# Antibody Fv variants against an Oscillospiraceae ATP-cone protein

Target, an ATP-cone domain-containing protein from an Oscillospiraceae bacterium: MRIIKRSGQNEKFSLNKLRLSVTYASDRSGKPLNKGDLDVVVSEIMQIIGNRDSIKSVHIKMITAGVLYVLGFREISKQYSDFKV

Starting Fv, numbered sequentially along each chain: VH: DVQLQESGPSLVKPSQTLSLTCSVTGDLRGPGKQSWIRKFPGNRLEYMGYVRNKRIVYYNPSLKSRISITRDTSKNQYYLDLNSVTTEDTATYYCANETTPYWGQGTLVTVSA VL: DIVLTQSPATLSVTPGNSVSLSCRASQSFSPFLHWYQQKSHESPRLLIKFEPFLPSGIPSRFSGSGSGTDFTLSINSVETEDFGMYFCQQEEEEPETFGGGTKLEIK

Folding the sequences together gives this model.
């Protein structure tokens, strides 16, 4: 799957990069996710994205913040939304 | 794949407790919300409440403690109890997992004397 | 509670034309708004998750837009299978709430 950046450039999707970005926001929140909750958050994001050839980077960011928020990780969602990657 | 199916009585008398079961095929364990939603005659939808991981529950205040949502993880089932029903509780009742989402087919419950 | 007001209540359209459905919120909130389609005797079908994102398997003729209190579902070139009820839902605050719905019917 390819990520379409705001510049129009493509980059290969990395599940590890997604996990690291969530981990970064989680660590900044003061109440970090354990591994089990992180796995569920990432799984929910990937289910929403589904099978597709490409996705815009802004949509991945919005979905990630939304999943964190609705699952009750609201401070982590805020830290993630403030993160510039 | 995950599938949800509602079951329970189609007719309940006023003042009784409405009890419904949501049977789930597949694994929904995790922080996701397992919810009950109802659709009244006239197409109005009302969010009733949820249970999620570690037995966290939420109930819509409009139901004023008449509602109980529970689960049995060994049976992969979720339950709705709605006490002291009136004819205004006549609706199609849905169970849903909101994160993915998955919805049951819905079950019509009529409250009538 | 966040109140969602959908308009119009009924929208008549000839297949091939485009339409926009309105959902207005009583409070400004973030992108935790969803759109569902429900046909007679069917369960609700998710069209838009976390406005404006279109989940996999939803036709590209559907799109979401808006922010704050005003949200729009657009259907470009309506097809016969698109007729039915459309609901917006917010997941920002508990209780979660639904709009009153818009019926899309053939003109």
């Amino acid at each position: 799957m390819r990520i379409i950046k705001r510049s129009g450039q493509n980059e290969k999707f990395s599940l590890n990069k997604l996990r690291l970005s969530v981990t970064y926001a989680s660590d900044r929140s003061g109440k970090p996710l354990n591994k089990g909750d992180l796995d569920v958050v990432v799984s929910e994001i990937m289910q929403i994205i589904g099978n597709r050839d490409s996705i815009k980077s802004v949509h991945i960011k919005m979905i990630t913040a939304g999943v964190l928020y609705v699952l009750g990780f609201r401070e982590i969602s805020k830290q993630y939304s403030d993160f510039k990657v | 794949d995950v599938q949800l199916q509602e079951s329970g009585p189609s007719l309940v008398k006023p003042s009784q407790t409405l009890s419904l079961t949501c049977s789930v095929t597949g694994d929904l364990r995790g922080p996701g919300k397992q919810s009950w939603i109802r659709k009244f005659p006239g197409n109005r939808l009302e969010y009733m409440g949820y249970v999620r991981n570690k037995r966290i529950v939420y109930y819509n205040p409009s139901l004023k403690s008449r509602i109980s949502i529970t689960r049995d993880t060994s049976k992969n089932q979720y339950y709705l109890d709605l006490n002291s029903v009136t004819t205004e509780d006549t609706a199609t009742y849905y169970c849903a997992n909101e994160t993915t989402p998955y919805w049951g087919q819905g079950t019509l419950v009529t409250v009538s004397a | 509670d966040i109140v969602l007001t959908q308009s119009p209540a009924t929208l008549s359209v000839t297949p091939g034309n485009s339409v926009s459905l309105s959902c207005r919120a009583s409070q400004s909130f973030s992108p935790f708004l969803h759109w569902y389609q429900q046909k007679s005797h069917e369960s609700p079908r998710l069209l838009i998750k976390f406005e404006p994102f279109l989940p996999s398997g939803i036709p590209s003729r559907f799109s979401g837009s808006g922010s704050g209190t005003d949200f729009t579902l657009s259907i470009n070139s309506v097809e016969t299978e698109d007729f039915g009820m459309y609901f917006c839902q917010q997941e920002e605050e508990e209780p979660e709430t639904f709009g009153g719905g818009t019926k899309l019917e053939i003109k």

All structures were predicted, and computation alone decided whether a mutation strengthened, weakened or maintained binding.

## The CDR-H1 edge and the light-chain contact surface

Heavy-chain K33A gave a far poorer predicted binder than the starting design, which served as the first reference. The lysine, in CDR-H1, had only grazed target V70, yet with alanine there the Fv could not be placed reliably on the target. So light a contact does not explain so large a loss. The long, charged side chain may have supported the surrounding loops or made a polar interaction that this model missed.

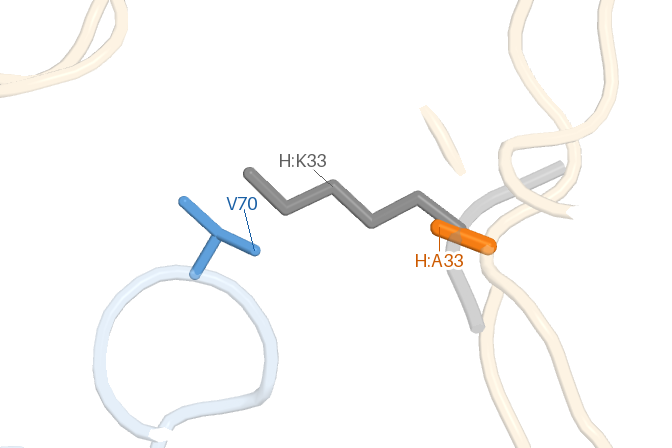
Heavy-chain K33A near target V70, with the old side chain in gray, the new one in orange and target residues in blue. Here and below, any dashes link polar atoms that lie close in one sampled model; a bond that most other predictions lack is treated as absent in the text.

The light-chain mutations P52L, F53Y and L54F together were far inferior by the score. In the reference, these CDR-L2 residues covered a largely hydrophobic patch: P52 lay against target M62, F53 nestled among target I48, R52, I55, H59 and I63, and the backbone of L54 hydrogen-bonded to target R52. The variant had no dependable binding mode. A hydroxyl among the isoleucines or an altered loop shape could have been responsible, but the mutations were not separated.

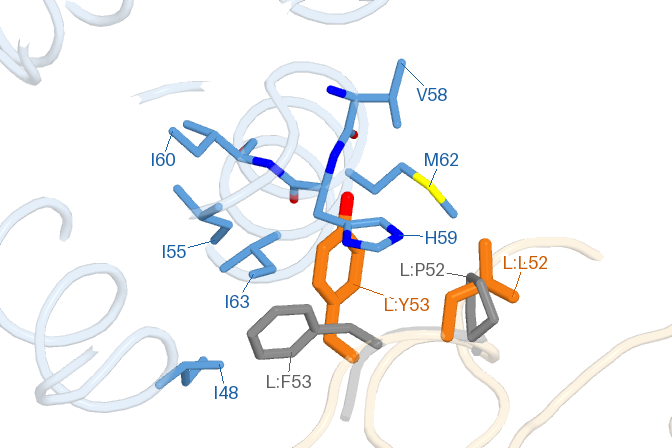
Light-chain F53Y and P52L, with target residues including I48, I55, H59, M62 and I63.

Pairing light-chain F32M with E91M also produced a much poorer predicted binder. F32 in CDR-L1 had rested on target G66 and Y69, and E91 in CDR-L3 on target V70, all along one helix. No convincing complex emerged with the two methionines. Although methionine is hydrophobic, it reproduces neither a flat ring nor a carboxylate, and either substitution might have disturbed the fit.

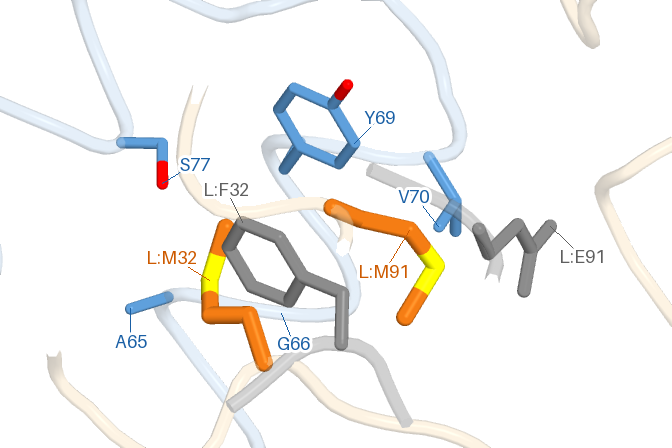
Light-chain F32M and E91M, with target A65, G66, Y69, V70 and S77.

With light-chain F53I and E91D, the Fv was far inferior to the reference by the score. Both mutations kept the general chemistry while shortening the side chain, and the position of the Fv became uncertain. Isoleucine might not have spanned the pocket between target I48 and I63 as the ring did, and aspartate might have fallen short of target V70.

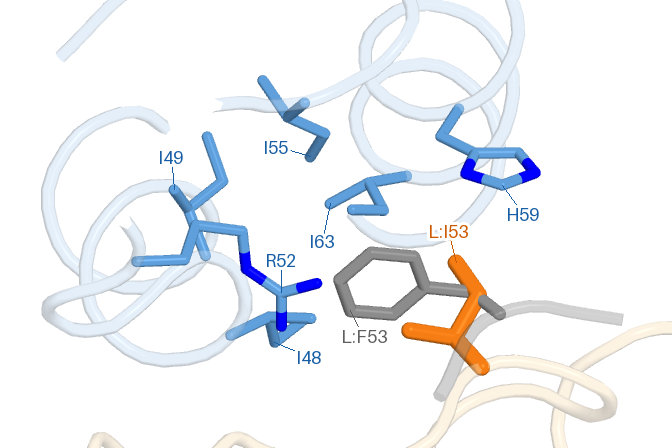
Light-chain F53I, with target I48, I49, R52, I55, H59 and I63.

A variant carrying light-chain F53L and L54W was likewise a far poorer predicted binder. It had no trustworthy pose from which to read new contacts. Leucine removed the aromatic ring from the same pocket, while tryptophan added bulk where the backbone had bonded to target R52. That bond needs no particular side chain, but it does depend on loop position, which either mutation could have shifted.

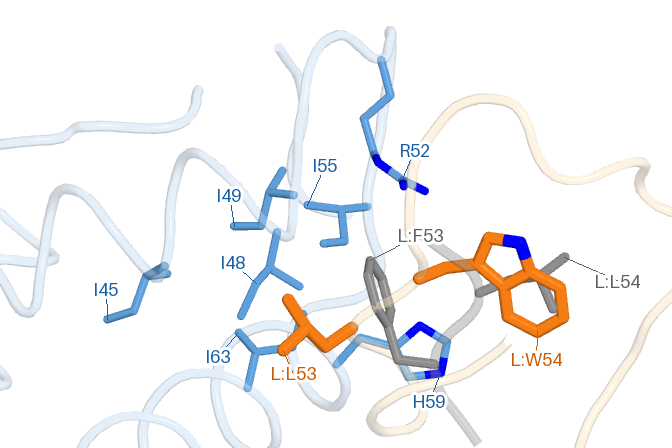
Light-chain F53L and L54W, with target residues including I48, R52, I55, H59 and I63.

## CDR-H3, CDR-H1 and the aromatic contacts

Heavy-chain E98G made a far better predicted binder and became the new reference. The CDR-H3 glutamate had made no consistent contact with the target. Glycine came into light contact with target E44, and the backbone of neighboring heavy-chain T99 gained a hydrogen bond to that residue. Removing a negative charge near E44 probably relieved repulsion, and glycine's small size and flexibility may have let the loop settle closer.

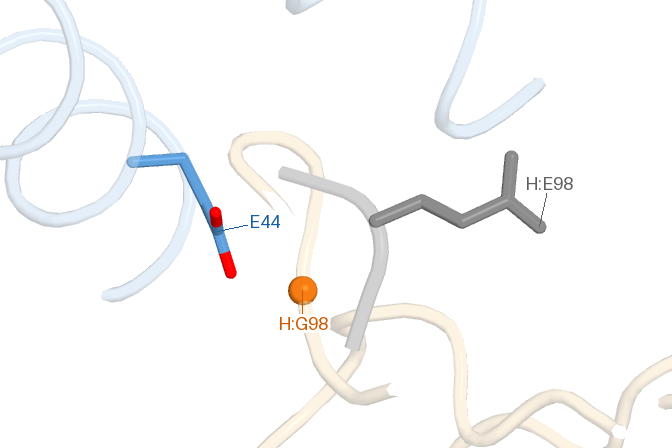
Heavy-chain E98G beside target E44.

Heavy-chain R52Q, combined with light-chain F50Y and F53Y, was far inferior by the score. The CDR-H2 arginine had hydrogen-bonded to the backbone of target L71. Light-chain F50 had covered target I48, M62, I63, G66 and V67, while F53 filled the adjacent pocket. The model could not settle on a pose for the variant. Glutamine has less reach than arginine, and the tyrosines would bring hydroxyls into mostly nonpolar surroundings, so all three mutations were plausible causes.

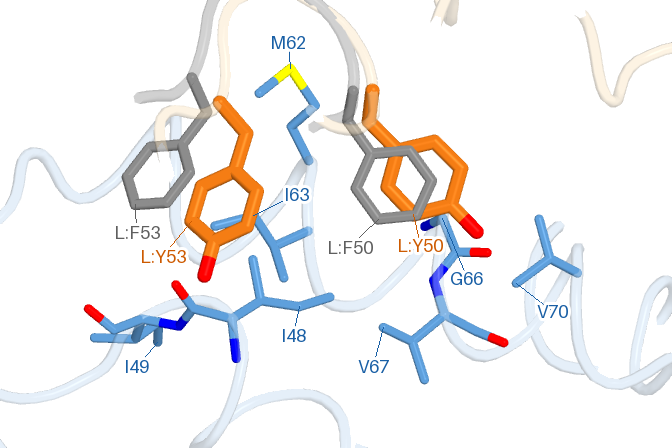
Light-chain F50Y and F53Y, with target I48, I49, M62, I63, G66, V67 and V70.

Heavy-chain R29K left the design level with the reference by the score and was not kept at this point. Neither residue contacted the target consistently, and the positive charge was preserved. Elsewhere, heavy-chain R52 gained packing on target L71 and light-chain E94 formed a salt bridge with target R74, while heavy-chain T99 lost its packing on target E44. These shifts brought no net benefit.

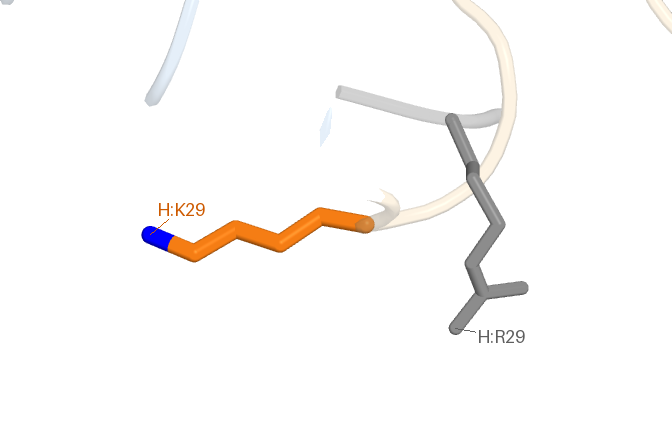
Heavy-chain R29K, with no target residue near enough to be drawn.

Introducing two arginines, through heavy-chain G30R and light-chain F50R, gave a much poorer predicted binder. G30 had only brushed target V40, whereas F50 had been central to the hydrophobic contact. No reliable complex was obtained. Burying a charge against target I48, I63 and V67 would be costly, although crowding by the heavy-chain arginine could also have contributed.

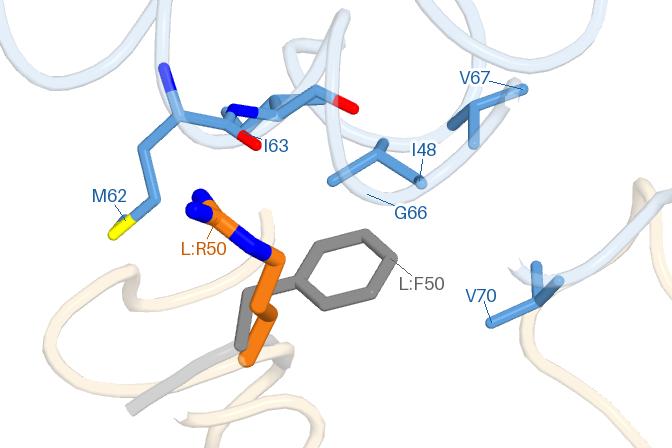
Light-chain F50R, with target I48, M62, I63, G66, V67 and V70.

The combination of heavy-chain T99S with light-chain P31I and F32A was superior by the score, and all three were carried forward. S99 kept a hydrogen bond to target E44 and packed against target Q47, although the backbone bond and packing that T99 had made with E44 were gone. In CDR-L1, P31 had by then no consistent contact, whereas I31 lay against target Y69. A32 gave up the phenylalanine's contacts with target G66 and Y69 and only skimmed V70. Heavy-chain N53 also gained a hydrogen bond to target D37.

Isoleucine may have taken over the ring's role at Y69, but no single mutation could be credited. The result did show that light-chain F32 was dispensable in this setting.

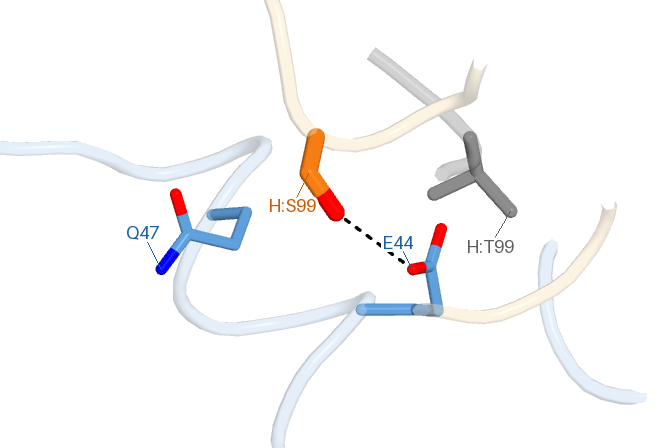
Heavy-chain T99S, with target E44 and Q47.

On its own, light-chain F50T was far inferior to the new reference by the score. The phenylalanine had stretched across target I48, I63, G66, V67 and V70, and with threonine the Fv had no well-defined pose. A glycine such as target G66 leaves room on a helix for a broad, flat side chain, and threonine was presumably too small and polar to fill it. A need for a large, nonpolar ring would also fit the results with tyrosine and arginine.

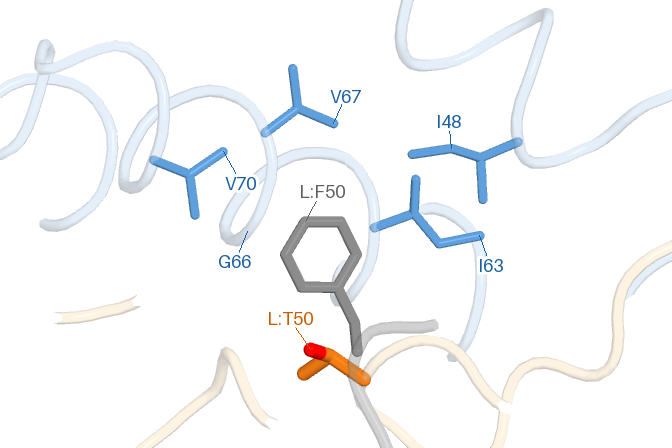
Light-chain F50T, with target I48, I63, G66, V67 and V70.

## The target helix around V40 and the interface rim

Heavy-chain R29K and G30T together yielded a better predicted binder, which replaced the reference. K29 still made no consistent contact. Where glycine had merely grazed target V40, T30 packed against target D39 and V40 and hydrogen-bonded to both S43 and the backbone of D39. Threonine's methyl and hydroxyl groups suit such a partly polar helix surface. Since R29K alone had made no difference in an earlier reference, G30T was the likely source of the gain.

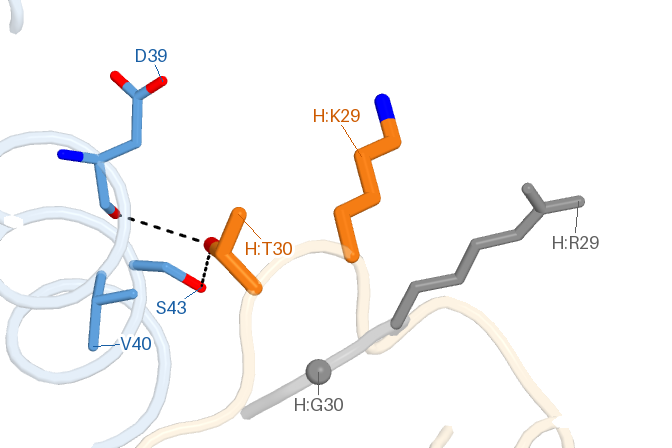
Heavy-chain G30T and R29K, with target D39, V40 and S43.

Heavy-chain G32I with light-chain E94L and E96L was inferior by the score. G32 had lightly touched target V40, E44 and L71, while I32 pressed against target S43 and E44. Heavy-chain R52 gained packing on target L71, but heavy-chain T30 lost its contacts with target D39 and V40. The two CDR-L3 positions made no consistent contact before or after. The isoleucine may have displaced CDR-H1, though removing two negative charges could also have mattered.

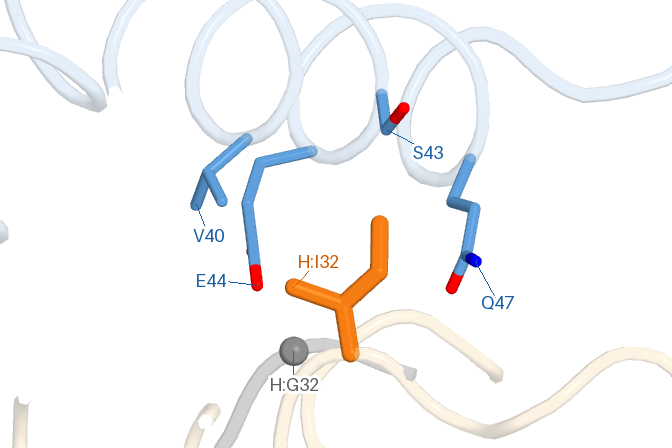
Heavy-chain G32I, with target V40, S43, E44 and Q47.

A variant with heavy-chain N53S and light-chain P52M and E93S was neither a better nor a poorer predicted binder, so the reference stayed. N53 had hydrogen-bonded to target D37 and packed on V40, both of which the shorter serine only skimmed. Light-chain M52 kept the contact with target M62 and added H59, while position 93 remained out of steady contact. Light-chain I31 and F50 gained packing on target G66 and I63, respectively, and light-chain E92 gained a hydrogen bond to target Y69. These gains may have offset the loss at D37.

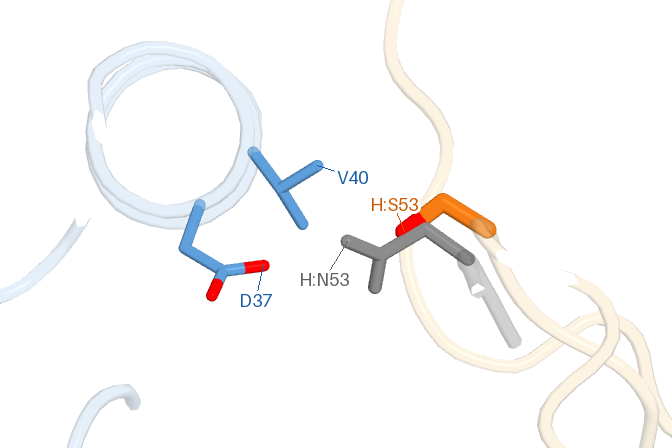
Heavy-chain N53S, with target D37 and V40.

Heavy-chain P31L and S99R, together with light-chain S56A, were on a par with the reference by the score and were not adopted. P31 had brushed target V40 and E44, and L31 brushed only V40. R99 packed on target S43 and E44, replacing serine's hydrogen bond to E44 and contact with Q47. Light-chain A56 traded a hydrogen bond to the backbone of target N51 for packing on G50 and a backbone-to-backbone bond with I48. Heavy-chain T30 again lost its contacts with target D39 and V40, so that loss did not always lower the prediction.

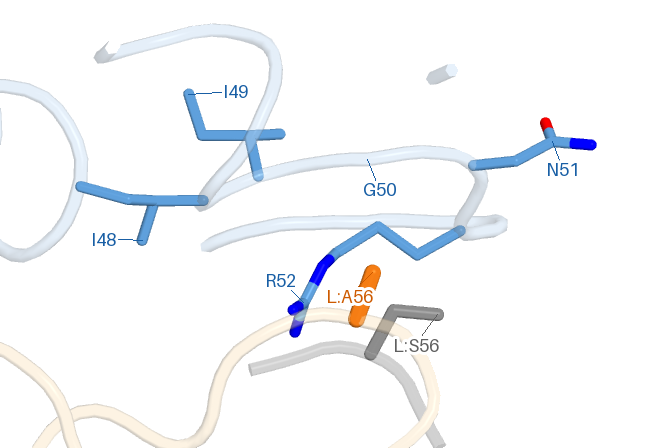
Light-chain S56A, with target I48, I49, G50, N51 and R52.

## The resulting interface

The best design carried heavy-chain R29K, G30T, E98G and T99S and light-chain P31I and F32A. It was a far better predicted binder than the starting Fv, and its interface was modelled with confidence.

Its sequence: VH: DVQLQESGPSLVKPSQTLSLTCSVTGDLKTPGKQSWIRKFPGNRLEYMGYVRNKRIVYYNPSLKSRISITRDTSKNQYYLDLNSVTTEDTATYYCANGSTPYWGQGTLVTVSA VL: DIVLTQSPATLSVTPGNSVSLSCRASQSFSIALHWYQQKSHESPRLLIKFEPFLPSGIPSRFSGSGSGTDFTLSINSVETEDFGMYFCQQEEEEPETFGGGTKLEIK

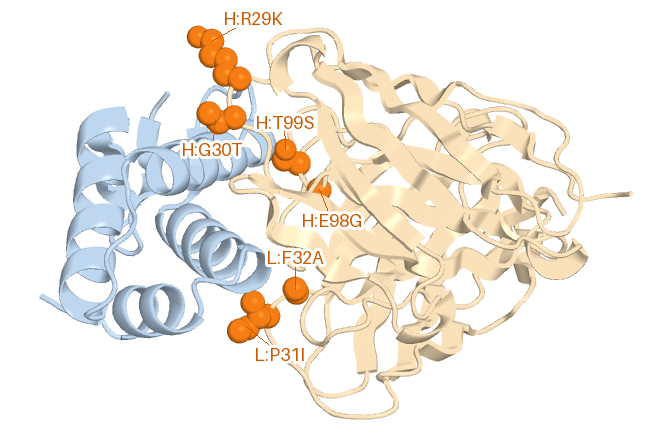
The whole final complex, with the target in pale blue, the binder in pale orange and side chains that differ from the start as orange spheres.

The predictions favored phenylalanines at light-chain 50 and 53, covering the target's hydrophobic surface from I48 and I55 to I63, V67 and V70. Every variant that replaced either one fared far worse, although only F50 was changed alone. Around this core, they favored a hydrophobic side chain at light-chain 31 against target Y69, accompanied by alanine at 32. Light-chain E91 on target V70 and the backbone bonds from light-chain L54 and E92 to target R52 and Y69 also remained.

On the heavy chain, the predictions favored small residues facing the acidic helix: glycine at 98, a hydroxyl at 99 for target E44, and threonine at 30 for target D39, V40 and S43. Long, basic side chains stayed at 33 and 52. In the final model, heavy-chain K33 hydrogen-bonded to the backbone of target V70, while heavy-chain R52 bonded to the backbone of L71 and formed a salt bridge with D37.

The predictions argued against glutamate at heavy-chain 98, truncating heavy-chain K33, and putting small, polar or charged residues in place of the two light-chain rings. Bulk at heavy-chain 32 and changes to light-chain E91 were also suspect, though tested only in combination. Heavy-chain 29, 31 and 53 and light-chain 52, 56 and 93 appeared more tolerant.